Substitutions in a minibinder against a DUF1893 domain-containing protein

The most distinctive residue of this site is a tryptophan, the only one there, held in a loop beside an exposed strand. The target is a DUF1893 domain-containing protein from the Terrabacteria group, and the binder is an 89-residue minibinder. Both the structures and the binding outcomes described here are computer predictions; nothing has been measured.

Target sequence: MTSDTAHAKELLETHDLTLALCCGETIATSHERGVAPLLALLEGDVSWEGASAADKVVGAGAAFLYCLLGVREVWAPIMSRRAVEVLRRGSINPIAEQEVDAIVNRAGDGPCPIESAVTDIDDPQEALVAVRQKLADLRRSTRTQ
Starting binder sequence: QEVDEEEVEKFKKEIKKILKELDIKEFEIVSMLFDDDGDYLARIEVEVNRSQLKKLLKSRRFLLFYKRGNGKENYRVILIFNRRERRFR

Computed backbone of the complex, before any changes:
Amino acid sequence: MTSDTAHAKELLETHDLTLALCCGETIATSHERGVAPLLALLEGDVSWEGASAADKVVGAGAAFLYCLLGVREVWAPIMSRRAVEVLRRGSINPIAEQEVDAIVNRAGDGPCPIESAVTDIDDPQEALVAVRQKLADLRRSTRTQ
Amino acid sequence: QEVDEEEVEKFKKEIKKILKELDIKEFEIVSMLFDDDGDYLARIEVEVNRSQLKKLLKSRRFLLFYKRGNGKENYRVILIFNRRERRFR
């Protein structure tokens, strides 16, 4: 792994983060679960091209967002097999401690909604649209109930 | 989107309270965004020392952007704060 990836991993482990990105001296960190912090990075004005990431759990949804951010390498304790495929297609080096078949929802009884939203998508920009729509739908459903 | 001034002031007071708990008294809210779900998001600039940065890194309240130290005592940190109402079933 690169020195930036090793630093991101150290930050994630030391501070119990869910996400750390390093691009040279520039660092972003989050404790927020899910893909929302990646969306915030995409909407920001800082370029993450060539960055390294450490992420607690990487599914295909997150992998597509890493492709759009232009990161070089992603380390995680857990990646789905689909995420590994997406990262490699985007020329991003995946480093997973464990590969799994699927990322499940928070209740543990079915697939993650973000993973379901990108099941049949191969294009990162199309995936971004689907992820944004799914998050909006989930927020509406949660608020109504 | 219409902005309720009373809600904006509540949001700013919440930010000030959280930062004061972290020993951060001076900050600048650079921008605020109000989404369709009624959530508020703020981009905040602070200048902090190393002890305060460690508190921020352990805080679950913010997405942080900062540069690694390069011989300076203080860090310019950008915080993204989102007030969310969590709804559980």

That tryptophan is the target's W48. Near it lie the strand T26 to S30, the loop H31 to R33, a helical patch around A36, P37, A40 and L41, the acid E43, and two arginines, R139 and R143. In the starting model, the binder's third strand pairs with the target strand through the backbones of L64 and Y66. Binder F65 covers A28, L41 and W48, L57 lies against H15 and T29, R60 forms a salt bridge with D16, and D35 forms one with R139. This design is the first reference; each trial is compared with the reference of the moment.

1. With L57→K and R87→Q, the binder is expected to bind far less tightly. L57, on the binder's second helix, rests against target H15 and T29; R87, in a loop, has no steady contact. No reliable complex is predicted for the variant, so its new contacts can't be read. A likely reason is that lysine puts a charge where a greasy side chain was in contact, though the two substitutions are not separated. The reference is unchanged.

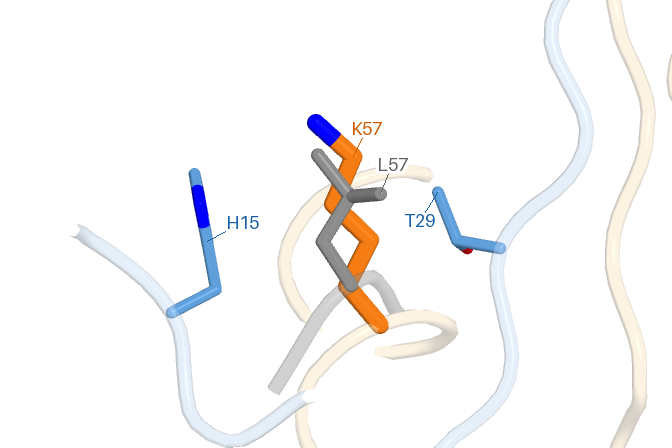
Close-up of L57→K, with the old side chain in gray, the new one in orange and target residues H15 and T29 in blue. These views use one predicted model apiece and draw its polar contacts as dashes; some don't hold up in repeat predictions, and the text doesn't count them.

2. Relative to the reference, L64→H makes the predicted interaction with the target far weaker. L64 sits on the third strand, where its backbone hydrogen-bonds to the backbone of target T29. Histidine still has a backbone to offer, but the model no longer places the binder reliably. The listed contact doesn't say why the side chain matters so much. The reference stays as it was.

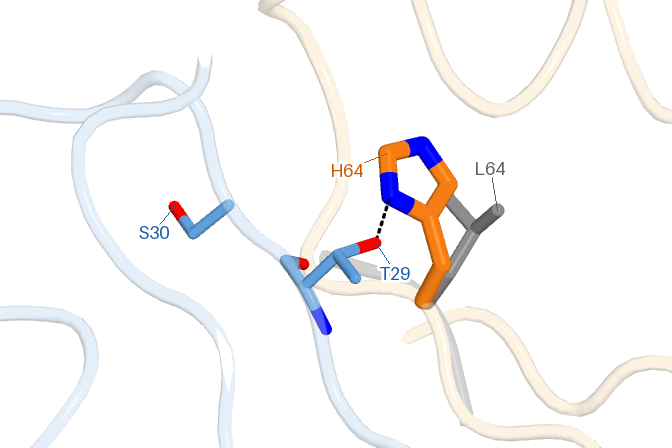
Close-up of L64→H, with target residues T29 and S30.

3. The affinity of the variant with D39→M and F65→N is estimated to be far higher than that of the reference. D39, in a loop, only grazes target R139, and M39 has no steady contact. On the third strand, F65 covers A28, L41 and W48, whereas N65 makes only light contact with T26, I27, A28, V46 and W48. The binder shifts: the R43 side chain now hydrogen-bonds to the backbone of A40, and L63 reaches P37 and L41, while D37 leaves R139 and S59 loses its backbone hydrogen bond to H31. The gain may come from this resettling, since neither new side chain makes a strong contact; which substitution deserves credit is open. This variant becomes the reference.

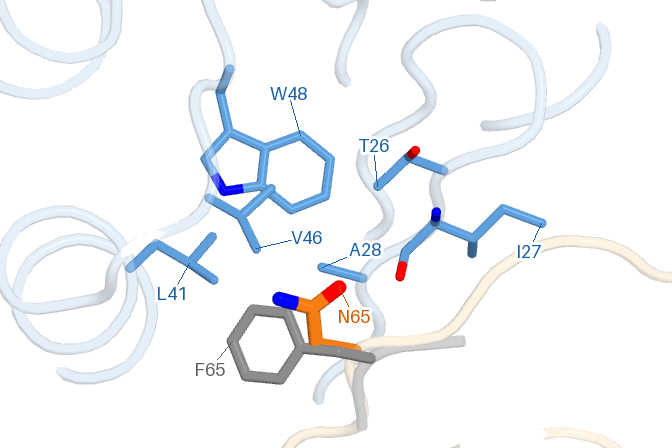
Close-up of F65→N, with target residues T26, I27, A28, L41, V46 and W48.

4. With E85→M, the binder is expected to bind far less tightly. E85, in a loop near the end of the chain, lies against target A36; M85 has no steady contact. The binder shifts, and R60 gains a hydrogen bond to the backbone of D16 while K67 meets E25. Losing one small contact seems too little to explain so large a drop, and the contacts offer no fuller answer. The reference remains the variant from trial 3.

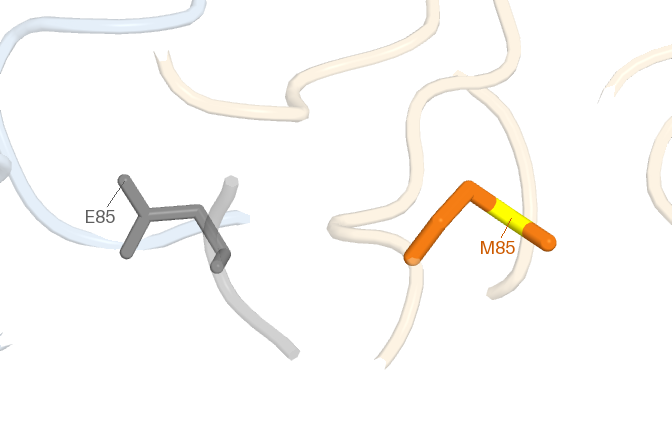
Close-up of E85→M, with the old binder laid onto the new pose; no target residue is close enough to be drawn.

5. Relative to the reference, L63→W makes the predicted interaction with the target neither stronger nor weaker. L63, on the third strand, touches S30, P37 and L41. W63 spreads over S30, E32, A36, P37 and A40 and hydrogen-bonds to S30 and E32. Elsewhere, R60 and N82 gain hydrogen bonds, to the backbone of D16 and to E32, but E85 leaves A36. The larger aromatic surface perhaps only offsets what is lost. The substitution is not carried forward.

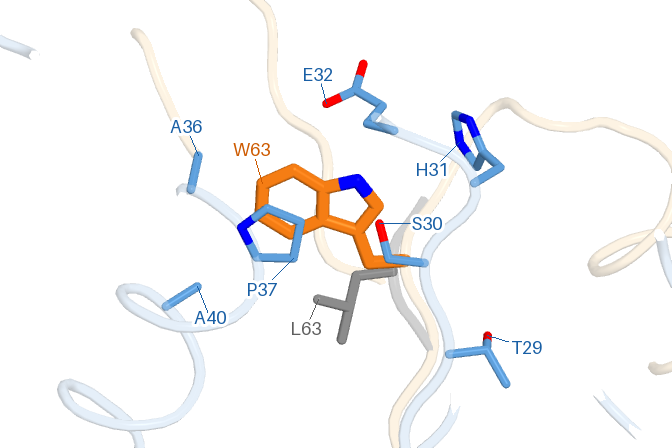
Close-up of L63→W, with target residues T29, S30, H31, E32, A36, P37 and A40.

6. The affinity of the variant with R60→Y and F62→V is estimated to be far lower than that of the reference. R60, in a loop, pairs with D16 and both hydrogen-bonds to and rests against H31; F62, nearby, only brushes T29. No dependable complex is predicted afterward. Tyrosine lacks the positive charge that D16 attracts, a plausible reason, but F62→V may contribute. The reference is kept.

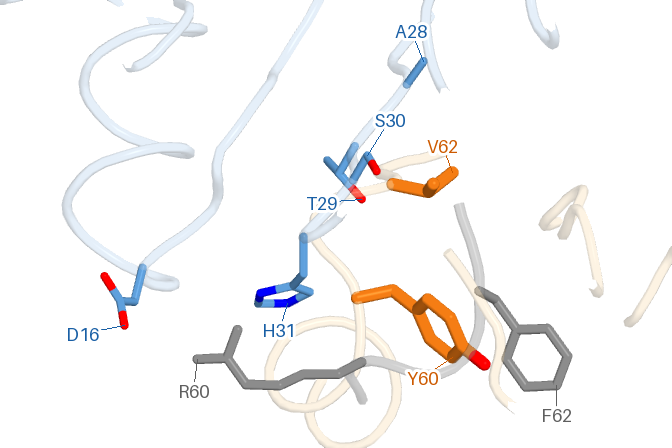
Close-up of R60→Y and F62→V, with the variant laid onto the earlier design's pose and target residues D16, A28, T29, S30 and H31.

7. With L41→I and L63→W, the binder is expected to bind less tightly. Binder L41, on the second strand, lies against target A40, and I41 loses that contact. W63 makes the same broad contacts as in trial 5, and E85 again leaves A36. Because L63→W alone is neutral against this same reference, the loss points to L41→I, at least in that company; a branched side chain may fit A40 less well. The reference does not change.

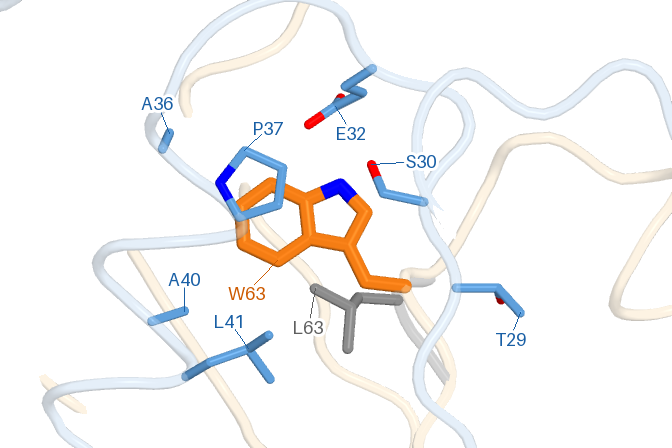
Close-up of L63→W, with target residues T29, S30, E32, A36, P37, A40 and L41.

8. Relative to the reference, L63→K and I80→L make the predicted interaction with the target far weaker. L63 touches S30, P37 and L41, and I80, on the fourth strand, lightly touches A40. The variant has no trustworthy placement. Lysine's charge probably suits the nonpolar P37 and L41 poorly, but the I80→L change is not tested apart. Neither substitution is kept.

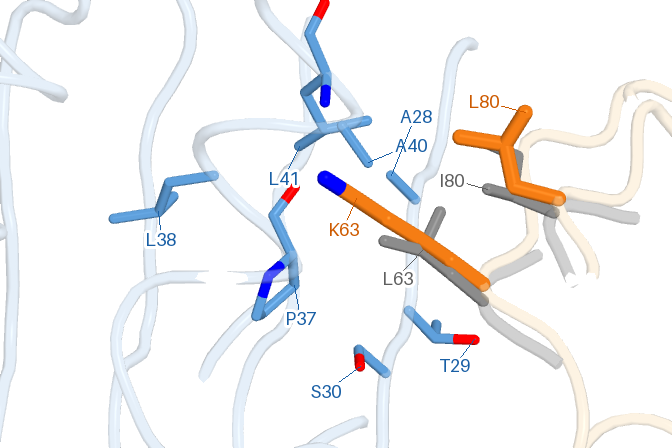
Close-up of L63→K and I80→L, with the variant laid onto the earlier design's pose and target residues A28, T29, S30, P37, L38, A40 and L41.

9. The affinity of the variant with D37→S and E85→W is estimated to be lower than that of the reference. D37, in a loop, forms a salt bridge with target R143. S37 keeps a backbone hydrogen bond to R143 and rests against R139, but it has no charge to pair with either arginine, which may account for part of the loss. W85 loses E85's contact with A36, and L63 leaves L41, while I80 gains A40. The shares of the two substitutions are unknown, and the reference stands.

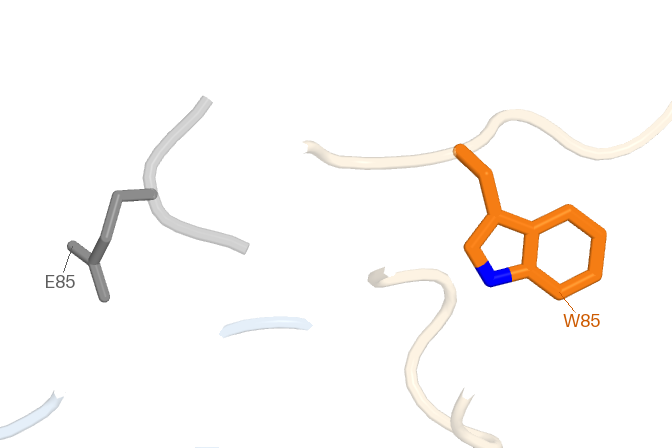
Close-up of E85→W, with the old binder laid onto the new pose; no target residue is close enough to be drawn.

10. With Y66→R, the binder is expected to bind far less tightly. Y66, on the third strand, pairs with I27 backbone to backbone and lays its ring against the same residue. With R66, no reliable complex is predicted. The likely reason is that a charged side chain is a poor partner for isoleucine. The reference is unchanged.

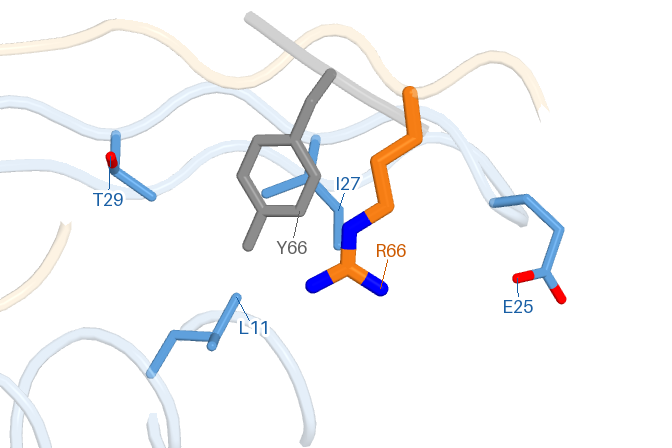
Close-up of Y66→R, with target residues L11, E25, I27 and T29 and the variant laid onto the earlier design's pose.

11. Relative to the reference, R60→L makes the predicted interaction with the target far weaker. R60 holds D16 through a salt bridge and H31 through a hydrogen bond and direct contact. L60 has no steady contact, and the binder adopts a different pose. Leucine cannot replace arginine's charge opposite D16, which probably matters here. This substitution is dropped.

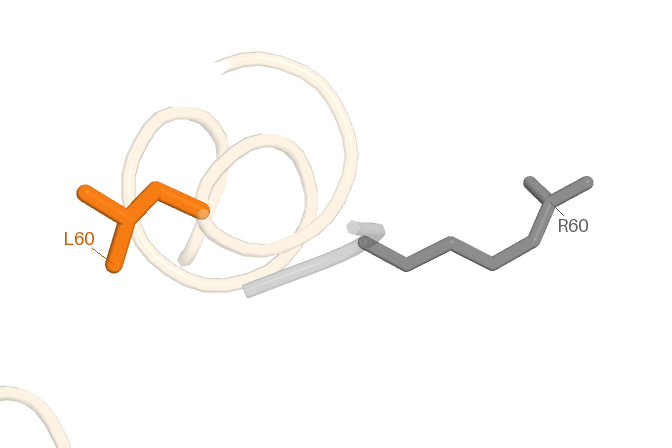
Close-up of R60→L, with the old binder laid onto the new pose; no target residue is close enough to be drawn.

12. The affinity of the R43→F variant is estimated to be higher than that of the reference. R43, on the second strand, hydrogen-bonds through its side chain to the backbone of A40. F43 gives that up and lies against target E43 and G44, while binder L33 and L41 also come to rest on E43. The added contact area may outweigh the lost hydrogen bond. This variant becomes the new reference.

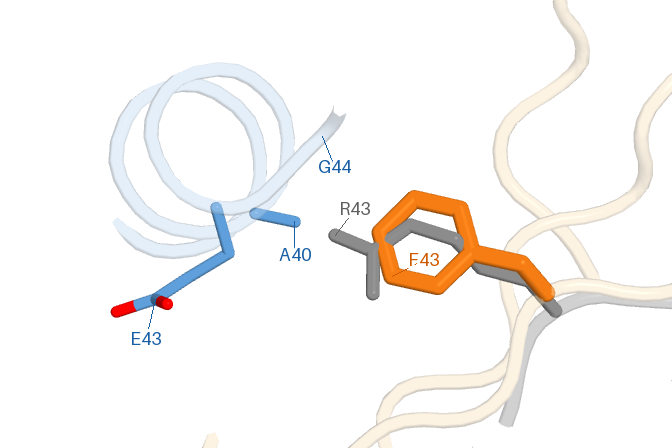
Close-up of R43→F, with target residues A40, E43 and G44.

13. With L41→T and N82→Y, the binder is expected to bind far less tightly. Binder L41 lies against A40 and E43, and T41 keeps neither. N82, on the fourth strand, lightly touches E32 and A36; Y82 rests on both and hydrogen-bonds to E32. D37 also gains a salt bridge with R140, and M39 meets R139. These gains don't rescue the variant, perhaps because threonine is smaller and more polar than leucine. The reference stays with F43.

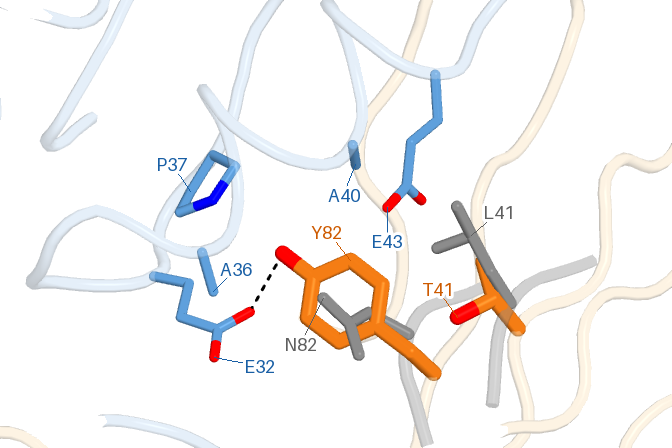
Close-up of L41→T and N82→Y, with target residues E32, A36, P37, A40 and E43.

14. Relative to the reference, L33→R makes the predicted interaction with the target stronger. L33, on the first strand, rests against E43. R33 forms a salt bridge with E43 and its side chain hydrogen-bonds to that residue's backbone, while Y40 also gains contact and a hydrogen bond there. Opposite charges offer a simple explanation. R33 is carried forward in the new reference.

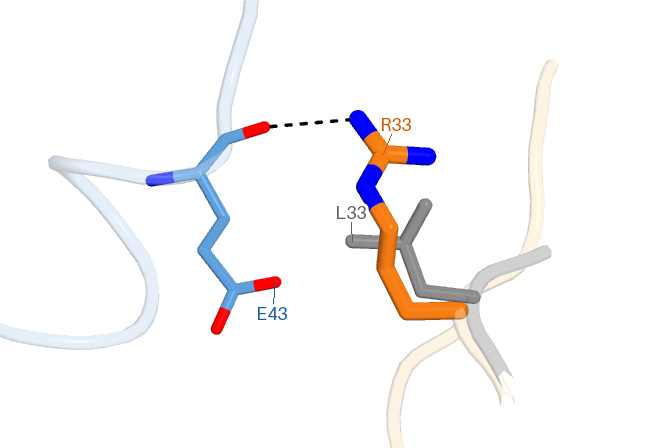
Close-up of L33→R, with target residue E43.

15. The affinity of the variant with L63→R and E85→R is estimated to be far lower than that of the reference. L63 touches S30, P37 and L41; R63 keeps S30 and P37 and adds a salt bridge with E32. E85 rests against A36, while R85 moves to E32. N82 and K58 gain contacts with E32 and H15. However, the binder shifts, R33 loses its hydrogen bond to the backbone of E43, and Y40 leaves E43 altogether. Those losses may outweigh the new charge pairing. The reference is kept.

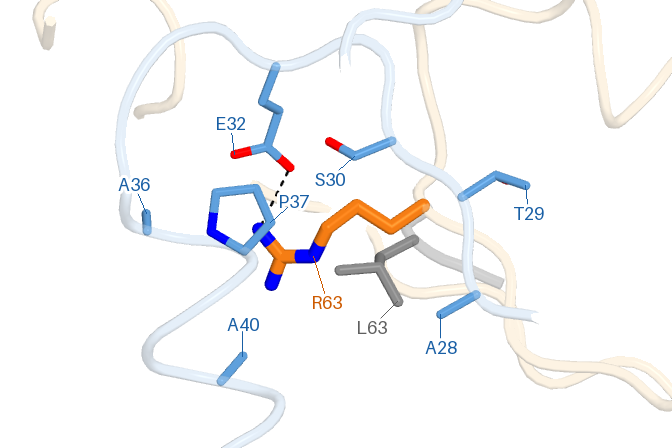
Close-up of L63→R, with target residues A28, T29, S30, E32, A36, P37 and A40.

16. With F43→Y and R60→K, the binder is expected to bind less tightly. F43 lies against E43 and G44; Y43 keeps G44 and gains a side-chain hydrogen bond to the backbone of A40, but leaves E43. Both R60 and K60 rest against H31. The lost contact with E43 may contribute, though the pair cannot be untangled. Neither substitution is carried forward.

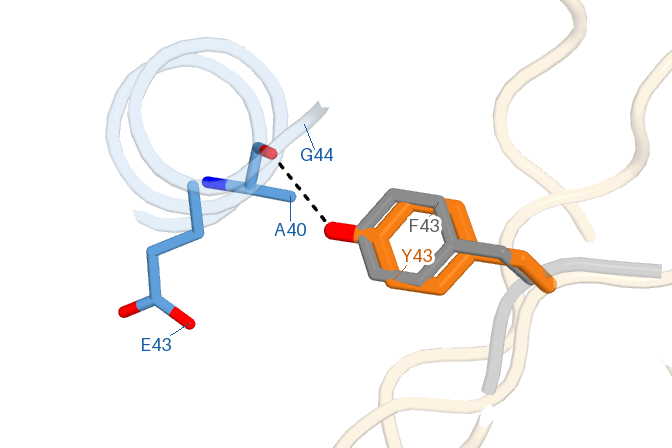
Close-up of F43→Y, with target residues A40, E43 and G44.

17. Relative to the reference, L63→I and N70→R make the predicted interaction with the target stronger. L63 touches S30, P37 and L41, whereas I63 touches E32 and P37. Position 70, in a loop, has no steady contact before or after. I63 stays nonpolar against P37, but the contacts don't explain the improvement or divide the credit. This variant becomes the reference and, with no trials left, the best design overall.

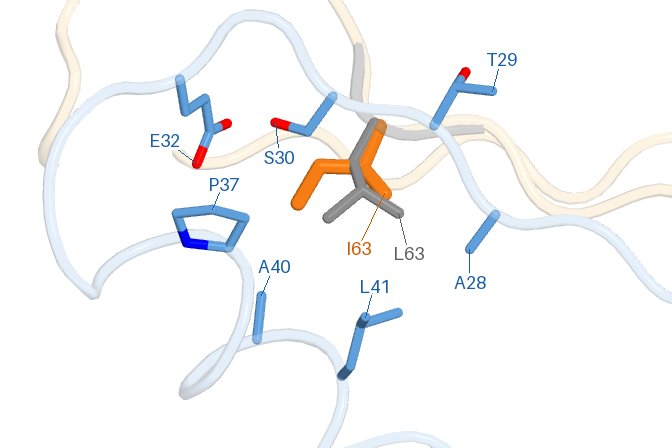
Close-up of L63→I, with target residues A28, T29, S30, E32, P37, A40 and L41.

The final design carries L33→R, D39→M, R43→F, L63→I, F65→N and N70→R, and is predicted to bind far more tightly than the starting one.

Final binder sequence: QEVDEEEVEKFKKEIKKILKELDIKEFEIVSMRFDDDGMYLAFIEVEVNRSQLKKLLKSRRFILNYKRGRGKENYRVILIFNRRERRFR

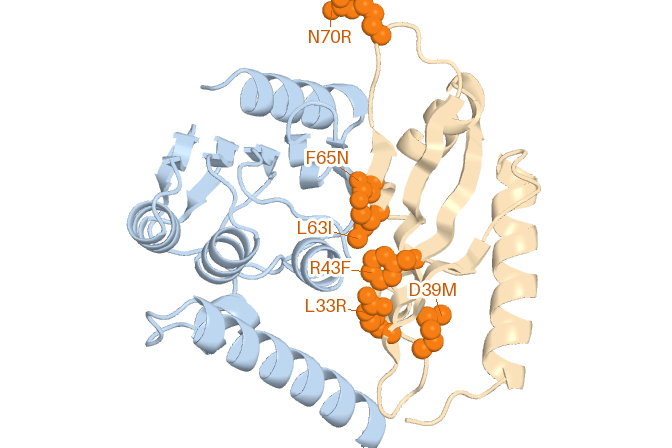
The whole final complex, with the target in pale blue, the binder in pale orange and the side chains that differ from the start as orange spheres.

What this target wants, as far as the predictions favor anything, is a strand that pairs with T29 and I27, flanked by well-placed charges. On that strand, L64 and Y66 are best left alone: histidine and arginine there are each predicted to be very costly. Position 63 favors an uncharged side chain; leucine, isoleucine and tryptophan are tolerated, while lysine and arginine appear only in failing pairs. Asparagine at 65 arrives with M39 in a large predicted gain, so its own value is uncertain.

Around E43, the predictions favor arginine at 33, phenylalanine at 43 and leucine at 41, where isoleucine and threonine both accompany losses. Position 60 favors arginine, near D16 and H31: leucine alone is very costly, and tyrosine and lysine fare poorly in pairs. An acid at 37 suits R143, and glutamate at 85 is worth keeping, since methionine alone is very costly. Leucine at 57 suits H15 and T29, though its lysine test is also paired. The things to avoid are charge on the nonpolar contacts, loss of charge opposite D16 or R143, and trust in a new contact that costs the rest of the interface its place.